# Reading an antibody interface with bacterial superoxide dismutase

The target was a bacterial superoxide dismutase: MQILALEKELKAIDARKHAEVLRQEAAAVWTLKKRSVIRDIWFTVRGRHAVVMLECDTEDEAVQHLNSLPLVREGFIAFEVSALRSYDGFDRLIAGEWAPT

The starting antibody Fv, numbered sequentially along each chain, was: VH: EVQLLESGGGLVQPGGSLRLSCAASGFTFSKYEMSWVRQAPGKGLEWVSSIEGFSGSTYYADSVKGRFTISRDNSKNTLYLQMNSLRAEDTAVYYCARVNILKSASLGGMDVWGQGTTVTVSS VL: QAVLTQPASLSASPGASASLTCTLRSGISVGDYLIYWYQQKPGSPPQYLLRYMDDKTKQQGSGVPSRFSGSKDASANAGILLISGLQSEDEADYYCMIFHDEDLVFGGGTKLTVL

Folding the sequences together gives this model.
């Protein structure tokens, strides 16, 4: 199951003051990426919010993996989590005599 | 019904060891972070240790680091606390607790607690 | 200095409101923390009440009445548990908790007496 996670900022991060937790965060993200739990991670162009694509069996499992991240545990960020399903709009093109529009 | 049941408490001499167990039922144990919290007679709550469900990452209060080891056996739905080098200040009721899973990824409260098991460390 | 400080006791009348404070030590700010609250009745384990960050980020425990609510007083550097419409069964010990420096840290607890 693919799960989308969108960052919500809780408290401000100072790159100098919080350098160690940011290093631990990068290491934790790397570990989850190596285990194929995190498939992709990006930042938004505006606002620099994290966007994470996870591969897990359930939303609850995705939440637990994200809760292992240092920035989540220390209350700097949270994630809004959404389980995804396949786009099924193409099914309209299979019924009867299909023609391109 | 979600339940946690601690066992393994007792009387032990300073420097001794005990292993506490917490049997979990009524929920998918392997998904949940679990914690040990203790309460000395007539005192407040003190967090002791936590262990994550999937990662198995462990966390310890400074007062118990190097002496206590938290572990879990997900096939038996059981949480453990191995307590070594026990001291008089370790005398307490020991609770196991489940950390809730929320719909947003942020740390939940400890939403389910056991009844506790008593550890007494005295000469 | 303790990370969290709670008054040892508080008394209030049935039907009134009680404000229970949880003061963070100097050097850390209440605005930076999720504040968790627990209730413990004599002879029983603690029960989770709620957590509070702000009005957009809060969570009530399952079955916890809405008369229990959280807030923060930034000028006092304190988390607040408000209990409105006090009932005799609200007589209990109340603990705050935060996640601080990889630790879960409890306050010393407040004994609420309903007279």
């Amino acid at each position: 199951m693919q799960i989308l996670a969108l960052e919500k900022e809780l408290k401000a991060i100072d790159a100098r003051k919080h350098a160690e937790v940011l290093r631990q965060e990068a290491a934790a993200v790397w570990t989850l990426k190596k285990r194929s739990v995190i498939r992709d991670i990006w930042f938004t162009v505006r606002g620099r919010h994290a966007v994470v694509m996870l591969e897990c069996d359930t939303e609850d499992e995705a939440v637990q993996h994200l809760n292992s991240l240092p920035l989540v545990r220390e209350g700097f960020i949270a994630f809004e989590v959404s389980a995804l399903r396949s786009y099924d709009g193409f099914d309209r093109l299979i019924a009867g005599e299909w023609a391109p529009t | 019904e979600v339940q946690l049941l601690e066992s393994g408490g007792g009387l032990v001499q300073p420097g001794g060891s005990l292993r506490l167990s917490c049997a979990a039922s009524g929920f998918t144990f392997s998904k949940y972070e679990m914690s040990w919290v203790r309460q000395a007679p007539g005192k407040g709550l003190e967090w002791v240790s936590s262990i994550e469900g999937f990662s198995g990452s462990t966390y310890y209060a400074d007062s118990v680091k190097g002496r206590f080891t938290i572990s879990r056996d997900n096939s038996k739905n059981t949480l453990y606390l191995q307590m070594n080098s026990l001291r008089a200040e370790d005398t307490a009721v020991y609770y196991c607790a489940r950390v809730n899973i929320l719909k947003s990824a942020s740390l939940g409260g400890m939403d389910v607690w056991g009844q506790g098991t008593t550890v007494t460390v005295s000469s | 200095q303790a990370v969290l400080t709670q008054p040892a006791s508080l008394s209030a009348s049935p039907g009134a409101s009680a404000s229970l404070t949880c003061t963070l030590r100097s050097g850390i700010s209440v605005g930076d923390y999720l504040i968790y609250w627990y209730q413990q009745k004599p002879g029983s384990p603690p029960q989770y009440l709620l957590r509070y960050m702000d009005d957009k980020t809060k969570q009530q425990g399952s079955g916890v009445p809405s008369r229990f609510s959280g807030s923060k007083d930034a000028s006092a550097n304190a988390g607040i548990l408000l209990i409105s419409g006090l009932q005799s069964e609200d007589e209990a010990d109340y603990y705050c908790m935060i996640f601080h420096d990889e630790d879960l840290v409890f306050g010393g607890g407040t004994k609420l007496t309903v007279l």

Binding was never measured, and every structure and effect described here came from a structure prediction model.

## Contacts along the target's helices and strands

The first candidate, heavy K31N, behaved in the prediction as a compromised binder relative to the starting design. Heavy Lys31, in CDR-H1, had hydrogen-bonded through its backbone to target Gln64, and the asparagine variant could not be placed with confidence. Asparagine offers the same backbone groups, so that contact did not explain the decline. The starting design remained the incumbent, the best design so far.

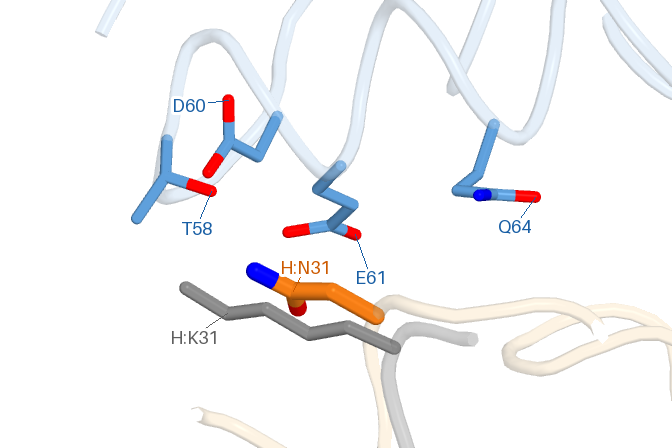
Heavy K31N beside target Thr58, Asp60, Glu61 and Gln64, with the old side chain gray, the new one orange and target residues blue. The close-ups each come from a single predicted structure, whose polar contacts are dashed; the text follows the consensus of the predictions, so the two can differ.

Heavy K103E together with light K56R was a predicted loss for binding. Heavy Lys103, in CDR-H3, had only grazed target Val63 and Val81, while light Lys56, in CDR-L2, had brushed target Lys8. No reliable pose emerged for the pair. Reversing a charge near target Glu59 and Asp60 could have caused repulsion, but the two replacements' effects could not be separated.

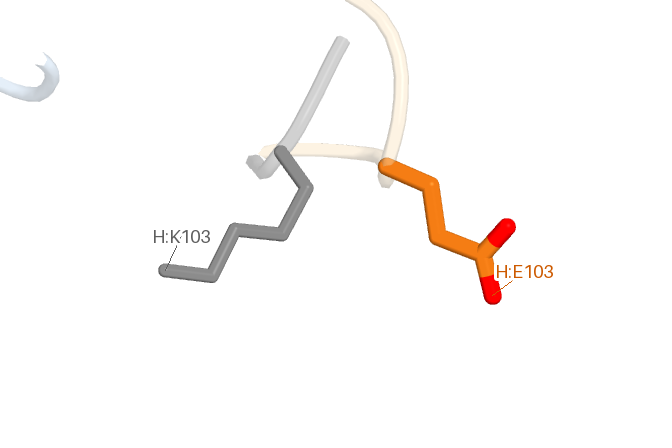
Heavy K103E, with no target residue near enough to be drawn.

In silico, light M53L was expected to lower affinity for the target. Light Met53, in CDR-L2, had rested against Leu10 in a target loop, and its replacement's contacts were uncertain. Both side chains are hydrophobic, but leucine is branched and shorter, so the site may have needed methionine's reach and flexibility.

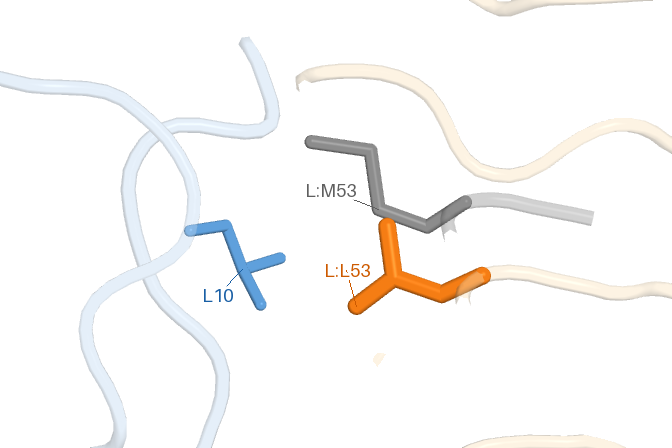
Light M53L next to target Leu10.

As far as modelled binding went, heavy I101G was severely detrimental. Heavy Ile101, in CDR-H3, had lain across Asp60, Val63 and Gln64 of a target helix, whereas the glycine variant found no convincing fit. Removing the side chain probably sacrificed this packing and loosened the loop as well.

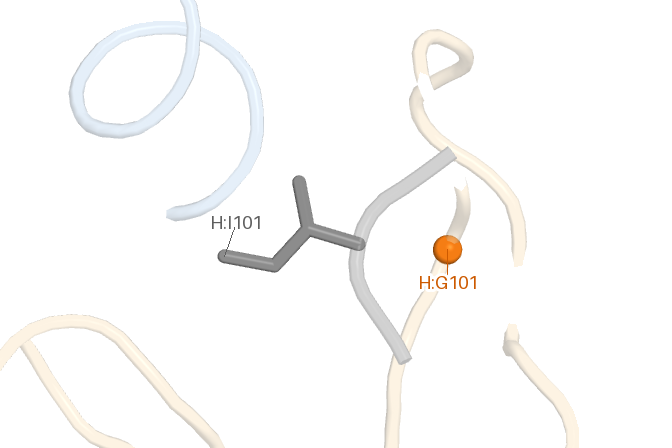
Heavy I101G, with the old binder laid onto the new pose and no target residue within drawing range.

Versus the incumbent, the heavy S106Y variant was predicted to be much the weaker binder. The backbone of heavy Ser106, also in CDR-H3, had hydrogen-bonded to target Asn67. With tyrosine, the arrangement of the complex became doubtful. A backbone that approaches the target so closely can leave little room for a ring, making crowding a plausible cause.

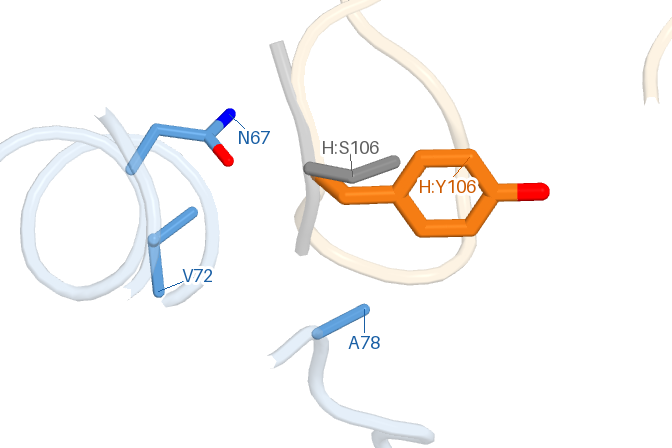
Heavy S106Y among target Asn67, Val72 and Ala78.

## CDR-H2 and CDR-H1 around target Gln64

The candidate combining heavy F54Y and heavy Y59E behaved as a poorer binder in the model. In CDR-H2, Phe54 had covered target Glu61, Gln64 and His65, while Tyr59 had both leaned on target Arg73 and hydrogen-bonded to it. Neither new residue could be positioned reliably. Glutamate might seem a natural partner for arginine, but it lacks tyrosine's reach and flat surface. That change, the added hydroxyl at heavy position 54, or both could have been responsible.

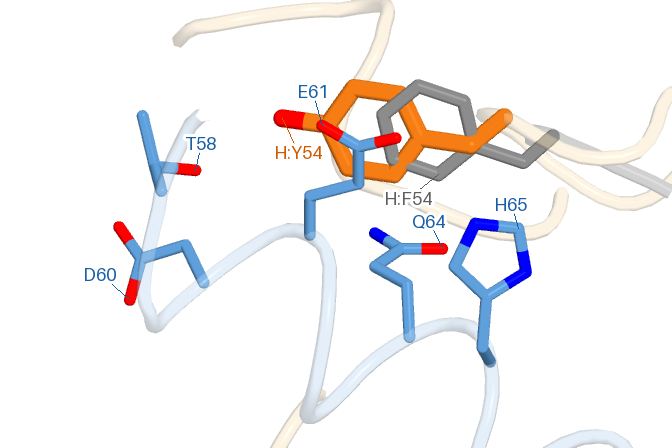
Heavy F54Y with target Thr58, Asp60, Glu61, Gln64 and His65.

Heavy F54N, tried alone, was a computed loss for binding. The ring's contacts with target Glu61, Gln64 and His65 gave way to an uncertain pose. Small, polar asparagine probably could not cover the helix as phenylalanine had. Even polar target residues present carbon surfaces on which an aromatic ring can rest.

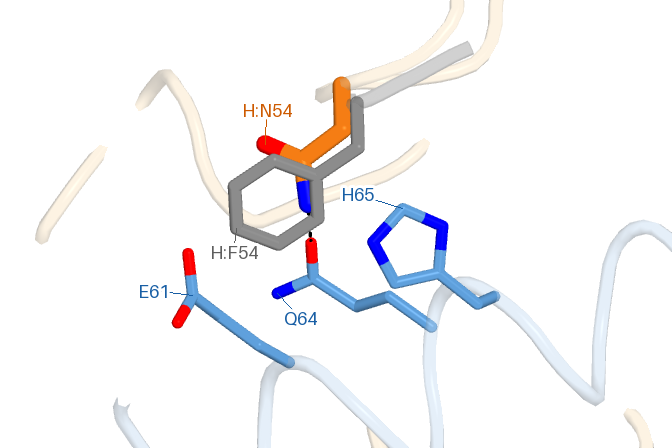
Heavy F54N alongside target Glu61, Gln64 and His65.

The calculations indicated that heavy Y32L should lower affinity. Heavy Tyr32, in CDR-H1, had made only glancing contact with target Gln64, and the leucine variant yielded no dependable placement. So faint a contact explained little, although the ring may have helped support the neighboring loops.

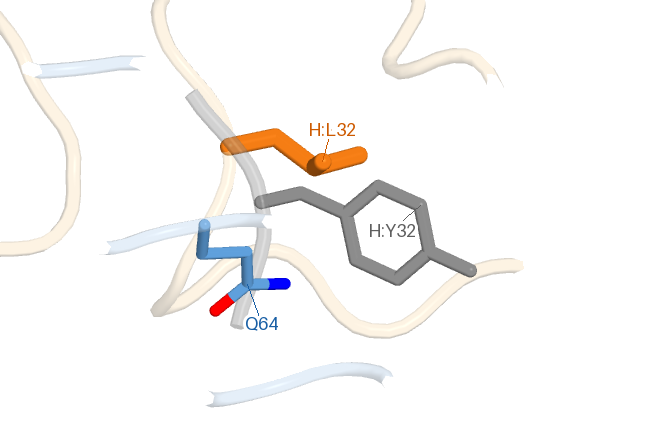
Heavy Y32L near target Gln64.

For predicted binding, heavy K31R combined with light K56W was strongly detrimental. The two lysines had supplied, respectively, a backbone hydrogen bond to target Gln64 and a marginal contact with target Lys8. The new complex was too uncertain to read. Both replacements added bulk that may have been hard to accommodate, but neither was tested alone.

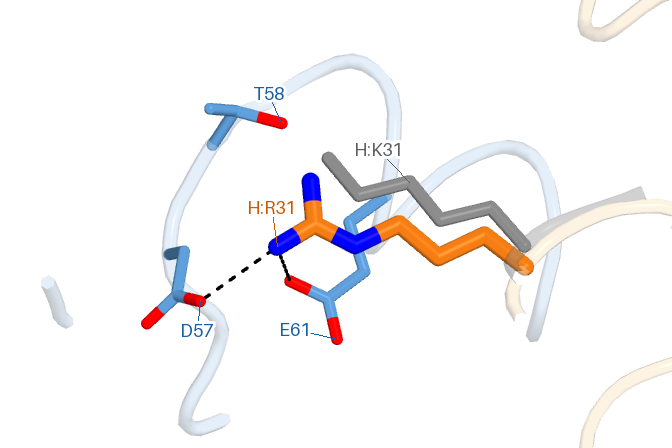
Heavy K31R with target Asp57, Thr58 and Glu61, the old binder superimposed on the new pose.

## CDR-H3 and its neighbor CDR-H1

Against the incumbent, heavy G108S was modelled as a far weaker binder. Heavy Gly108, in CDR-H3, had made no consistent contact with the target, and the serine variant lacked a trustworthy pose, so contacts offered no explanation. Glycine permits backbone angles and tight spaces that disfavor other residues, and the loop may have relied on this.

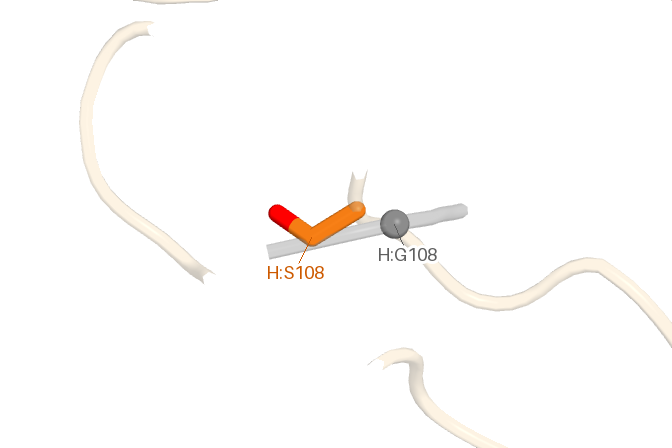
Heavy G108S, with the old binder overlaid on the new pose and no target residue close enough to show.

Variant heavy K103M behaved as an impaired binder in silico. Heavy Lys103 had skimmed target Val63 and Val81, but no firm picture emerged of methionine's contacts. Methionine keeps much of lysine's length without its charge. Together with the earlier candidate containing heavy K103E, this suggested that positive charge was useful near target Glu59 and Asp60.

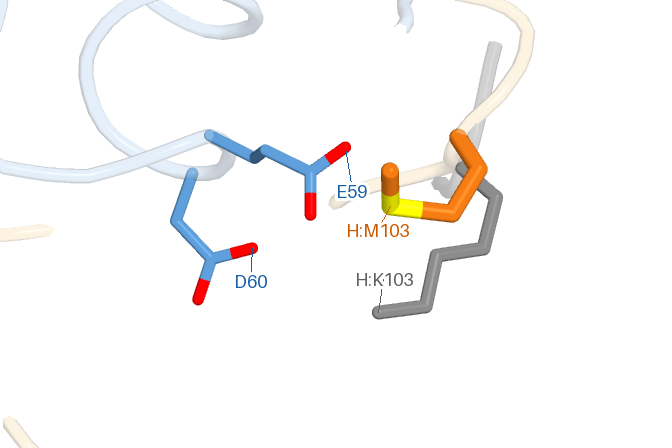
Heavy K103M beside target Glu59 and Asp60.

Heavy Y32V was a loss for predicted binding. Tyrosine's slight contact with target Gln64 was again exchanged for an unresolved pose. Leucine and valine had now both fallen short, suggesting that hydrophobicity alone could not stand in for the ring or its hydroxyl. The starting design was still the incumbent.

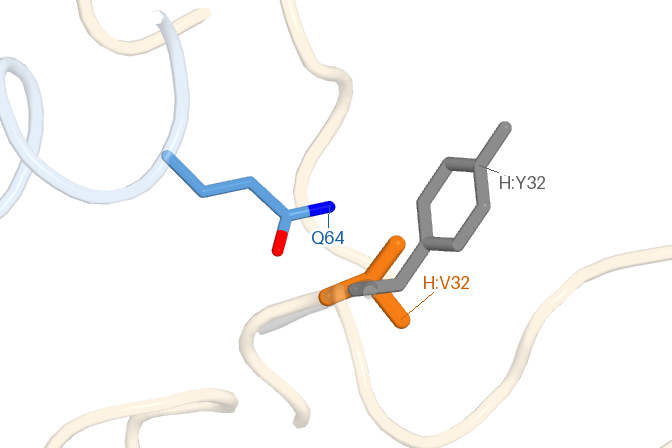
Heavy Y32V next to target Gln64.

## The light-chain loops and the heavy-chain rim

In silico, light T57F together with light F99N was expected to raise affinity. In CDR-L2, Thr57 had touched target Leu10, whereas Phe57 spread across target Lys8, Leu10 and Ala78. In CDR-L3, Phe99 had rested on target Arg73 and Glu74, whereas Asn99 hydrogen-bonded to the backbone of target Arg73. Heavy Leu107 meanwhile lost its packing against that arginine.

A broad ring plausibly suited the target's strand surface, and a small amide its exposed backbone, although neither replacement could be credited separately. Both were carried forward in the new incumbent.

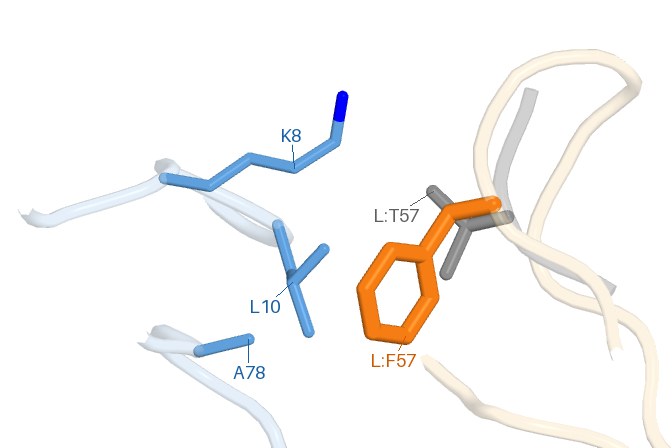
Light T57F with target Lys8, Leu10 and Ala78.

Heavy K31N, tried again on this background, was beneficial as far as computed binding went. The backbone hydrogen bond from heavy Lys31 to target Gln64 gave way to faint contacts between Asn31 and target Glu61 and Gln64. Next door, heavy Tyr32 gained a hydrogen bond to target Asp60 and settled against target Asp60 and Gln64. Heavy Ile101 lost its packing on those same residues, as did light Phe57 on target Leu10.

The benefit may therefore have come from a rearrangement around heavy Tyr32. The same replacement had been unfavorable in the starting design, so its value evidently depended on the light-chain changes. It joined the incumbent.

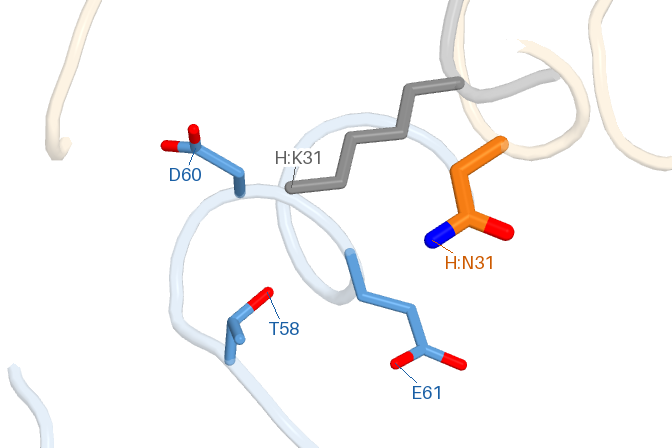
Heavy K31N near target Thr58, Asp60 and Glu61.

Versus that incumbent, the heavy L102Y variant was predicted to be the stronger binder. Heavy Leu102, in CDR-H3, had just reached target Asp60, and tyrosine likewise only brushed target Glu59 and Asp60. The clearer changes involved its neighbors: heavy Asn100 gained a hydrogen bond to target Gln64, and heavy Lys103 formed a salt bridge with target Glu59. Tyrosine may have helped by seating the loop so that these polar groups met. The replacement was kept.

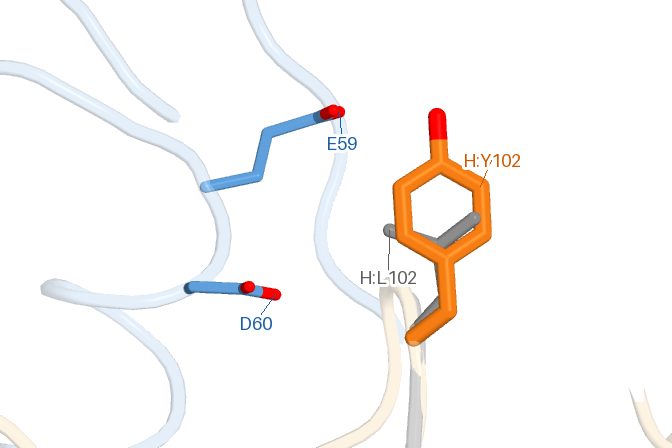
Heavy L102Y alongside target Glu59 and Asp60.

Variant light N99S behaved as a badly compromised binder in the prediction. Light Asn99 had hydrogen-bonded to the backbone of target Arg73, and with serine the model settled on no credible complex. Serine can also form hydrogen bonds, but it was probably too short to span this gap. The incumbent retained asparagine.

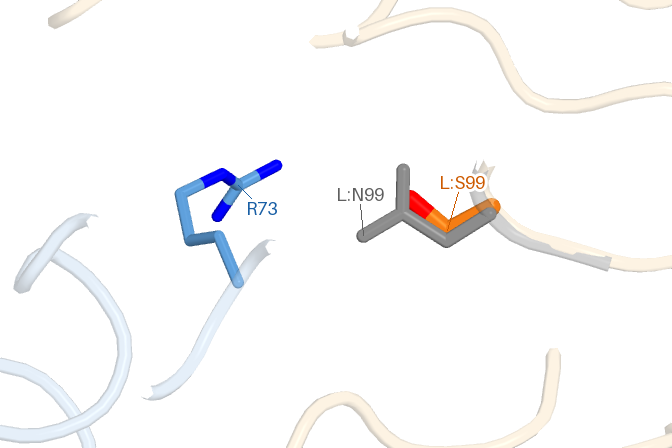
Light N99S with target Arg73, the old binder laid over the new pose.

## The interface as a whole

The best design overall carried heavy K31N and L102Y with light T57F and F99N: VH: EVQLLESGGGLVQPGGSLRLSCAASGFTFSNYEMSWVRQAPGKGLEWVSSIEGFSGSTYYADSVKGRFTISRDNSKNTLYLQMNSLRAEDTAVYYCARVNIYKSASLGGMDVWGQGTTVTVSS VL: QAVLTQPASLSASPGASASLTCTLRSGISVGDYLIYWYQQKPGSPPQYLLRYMDDKFKQQGSGVPSRFSGSKDASANAGILLISGLQSEDEADYYCMINHDEDLVFGGGTKLTVL

It was predicted to bind far better than the starting design, with a confidently modelled interface. In this complex, heavy Asn31 hydrogen-bonded to target Glu61, heavy Leu107 again lay against target Arg73, and light Phe57 covered target Lys8, Ala78, Phe79 and Glu80.

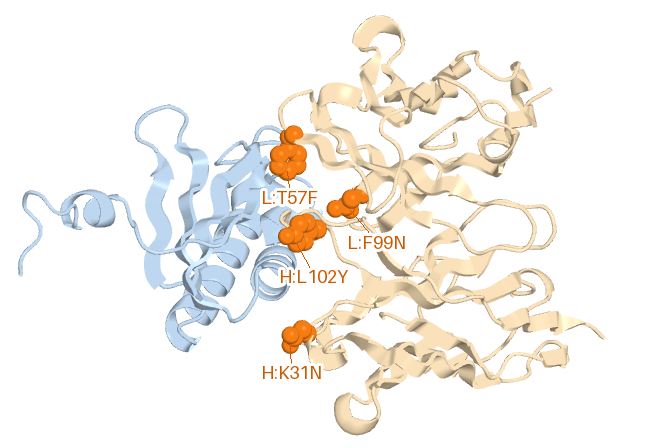
The whole final complex, with the target pale blue, the binder pale orange and side chains that differ from the start as orange spheres.

Along the target helix beginning at Glu59, the predictions favored aromatic cover combined with polar partners. Heavy Tyr32 and Phe54 supplied the rings, heavy Asn100 hydrogen-bonded to target Asp60 and Gln64, and heavy Lys103 answered the charge of target Glu59. Tyrosine was preferred to leucine at heavy position 102, and asparagine at heavy position 31 only once the light chain had changed. Small CDR-H3 residues allowed a close approach, with heavy Ala105 pairing backbones with target Phe79 and heavy Ser106 meeting target Asn67.

Around target Arg73, the favored design offered salt bridges from heavy Glu33 and Glu52, the ring of heavy Tyr59, and an amide at light position 99 long enough to reach the target's backbone. The target's strands and adjoining Leu10 suited hydrophobic light Phe57, Met53 and Leu34, with acidic light Asp54 facing target Lys8.

The predictions disfavored removing the rings at heavy positions 32 and 54, neutralizing heavy Lys103, or exchanging light Met53 for leucine. Among single replacements, they weighed most heavily against stripping the side chain from heavy Ile101, enlarging heavy Ser106 or Gly108, and shortening light Asn99.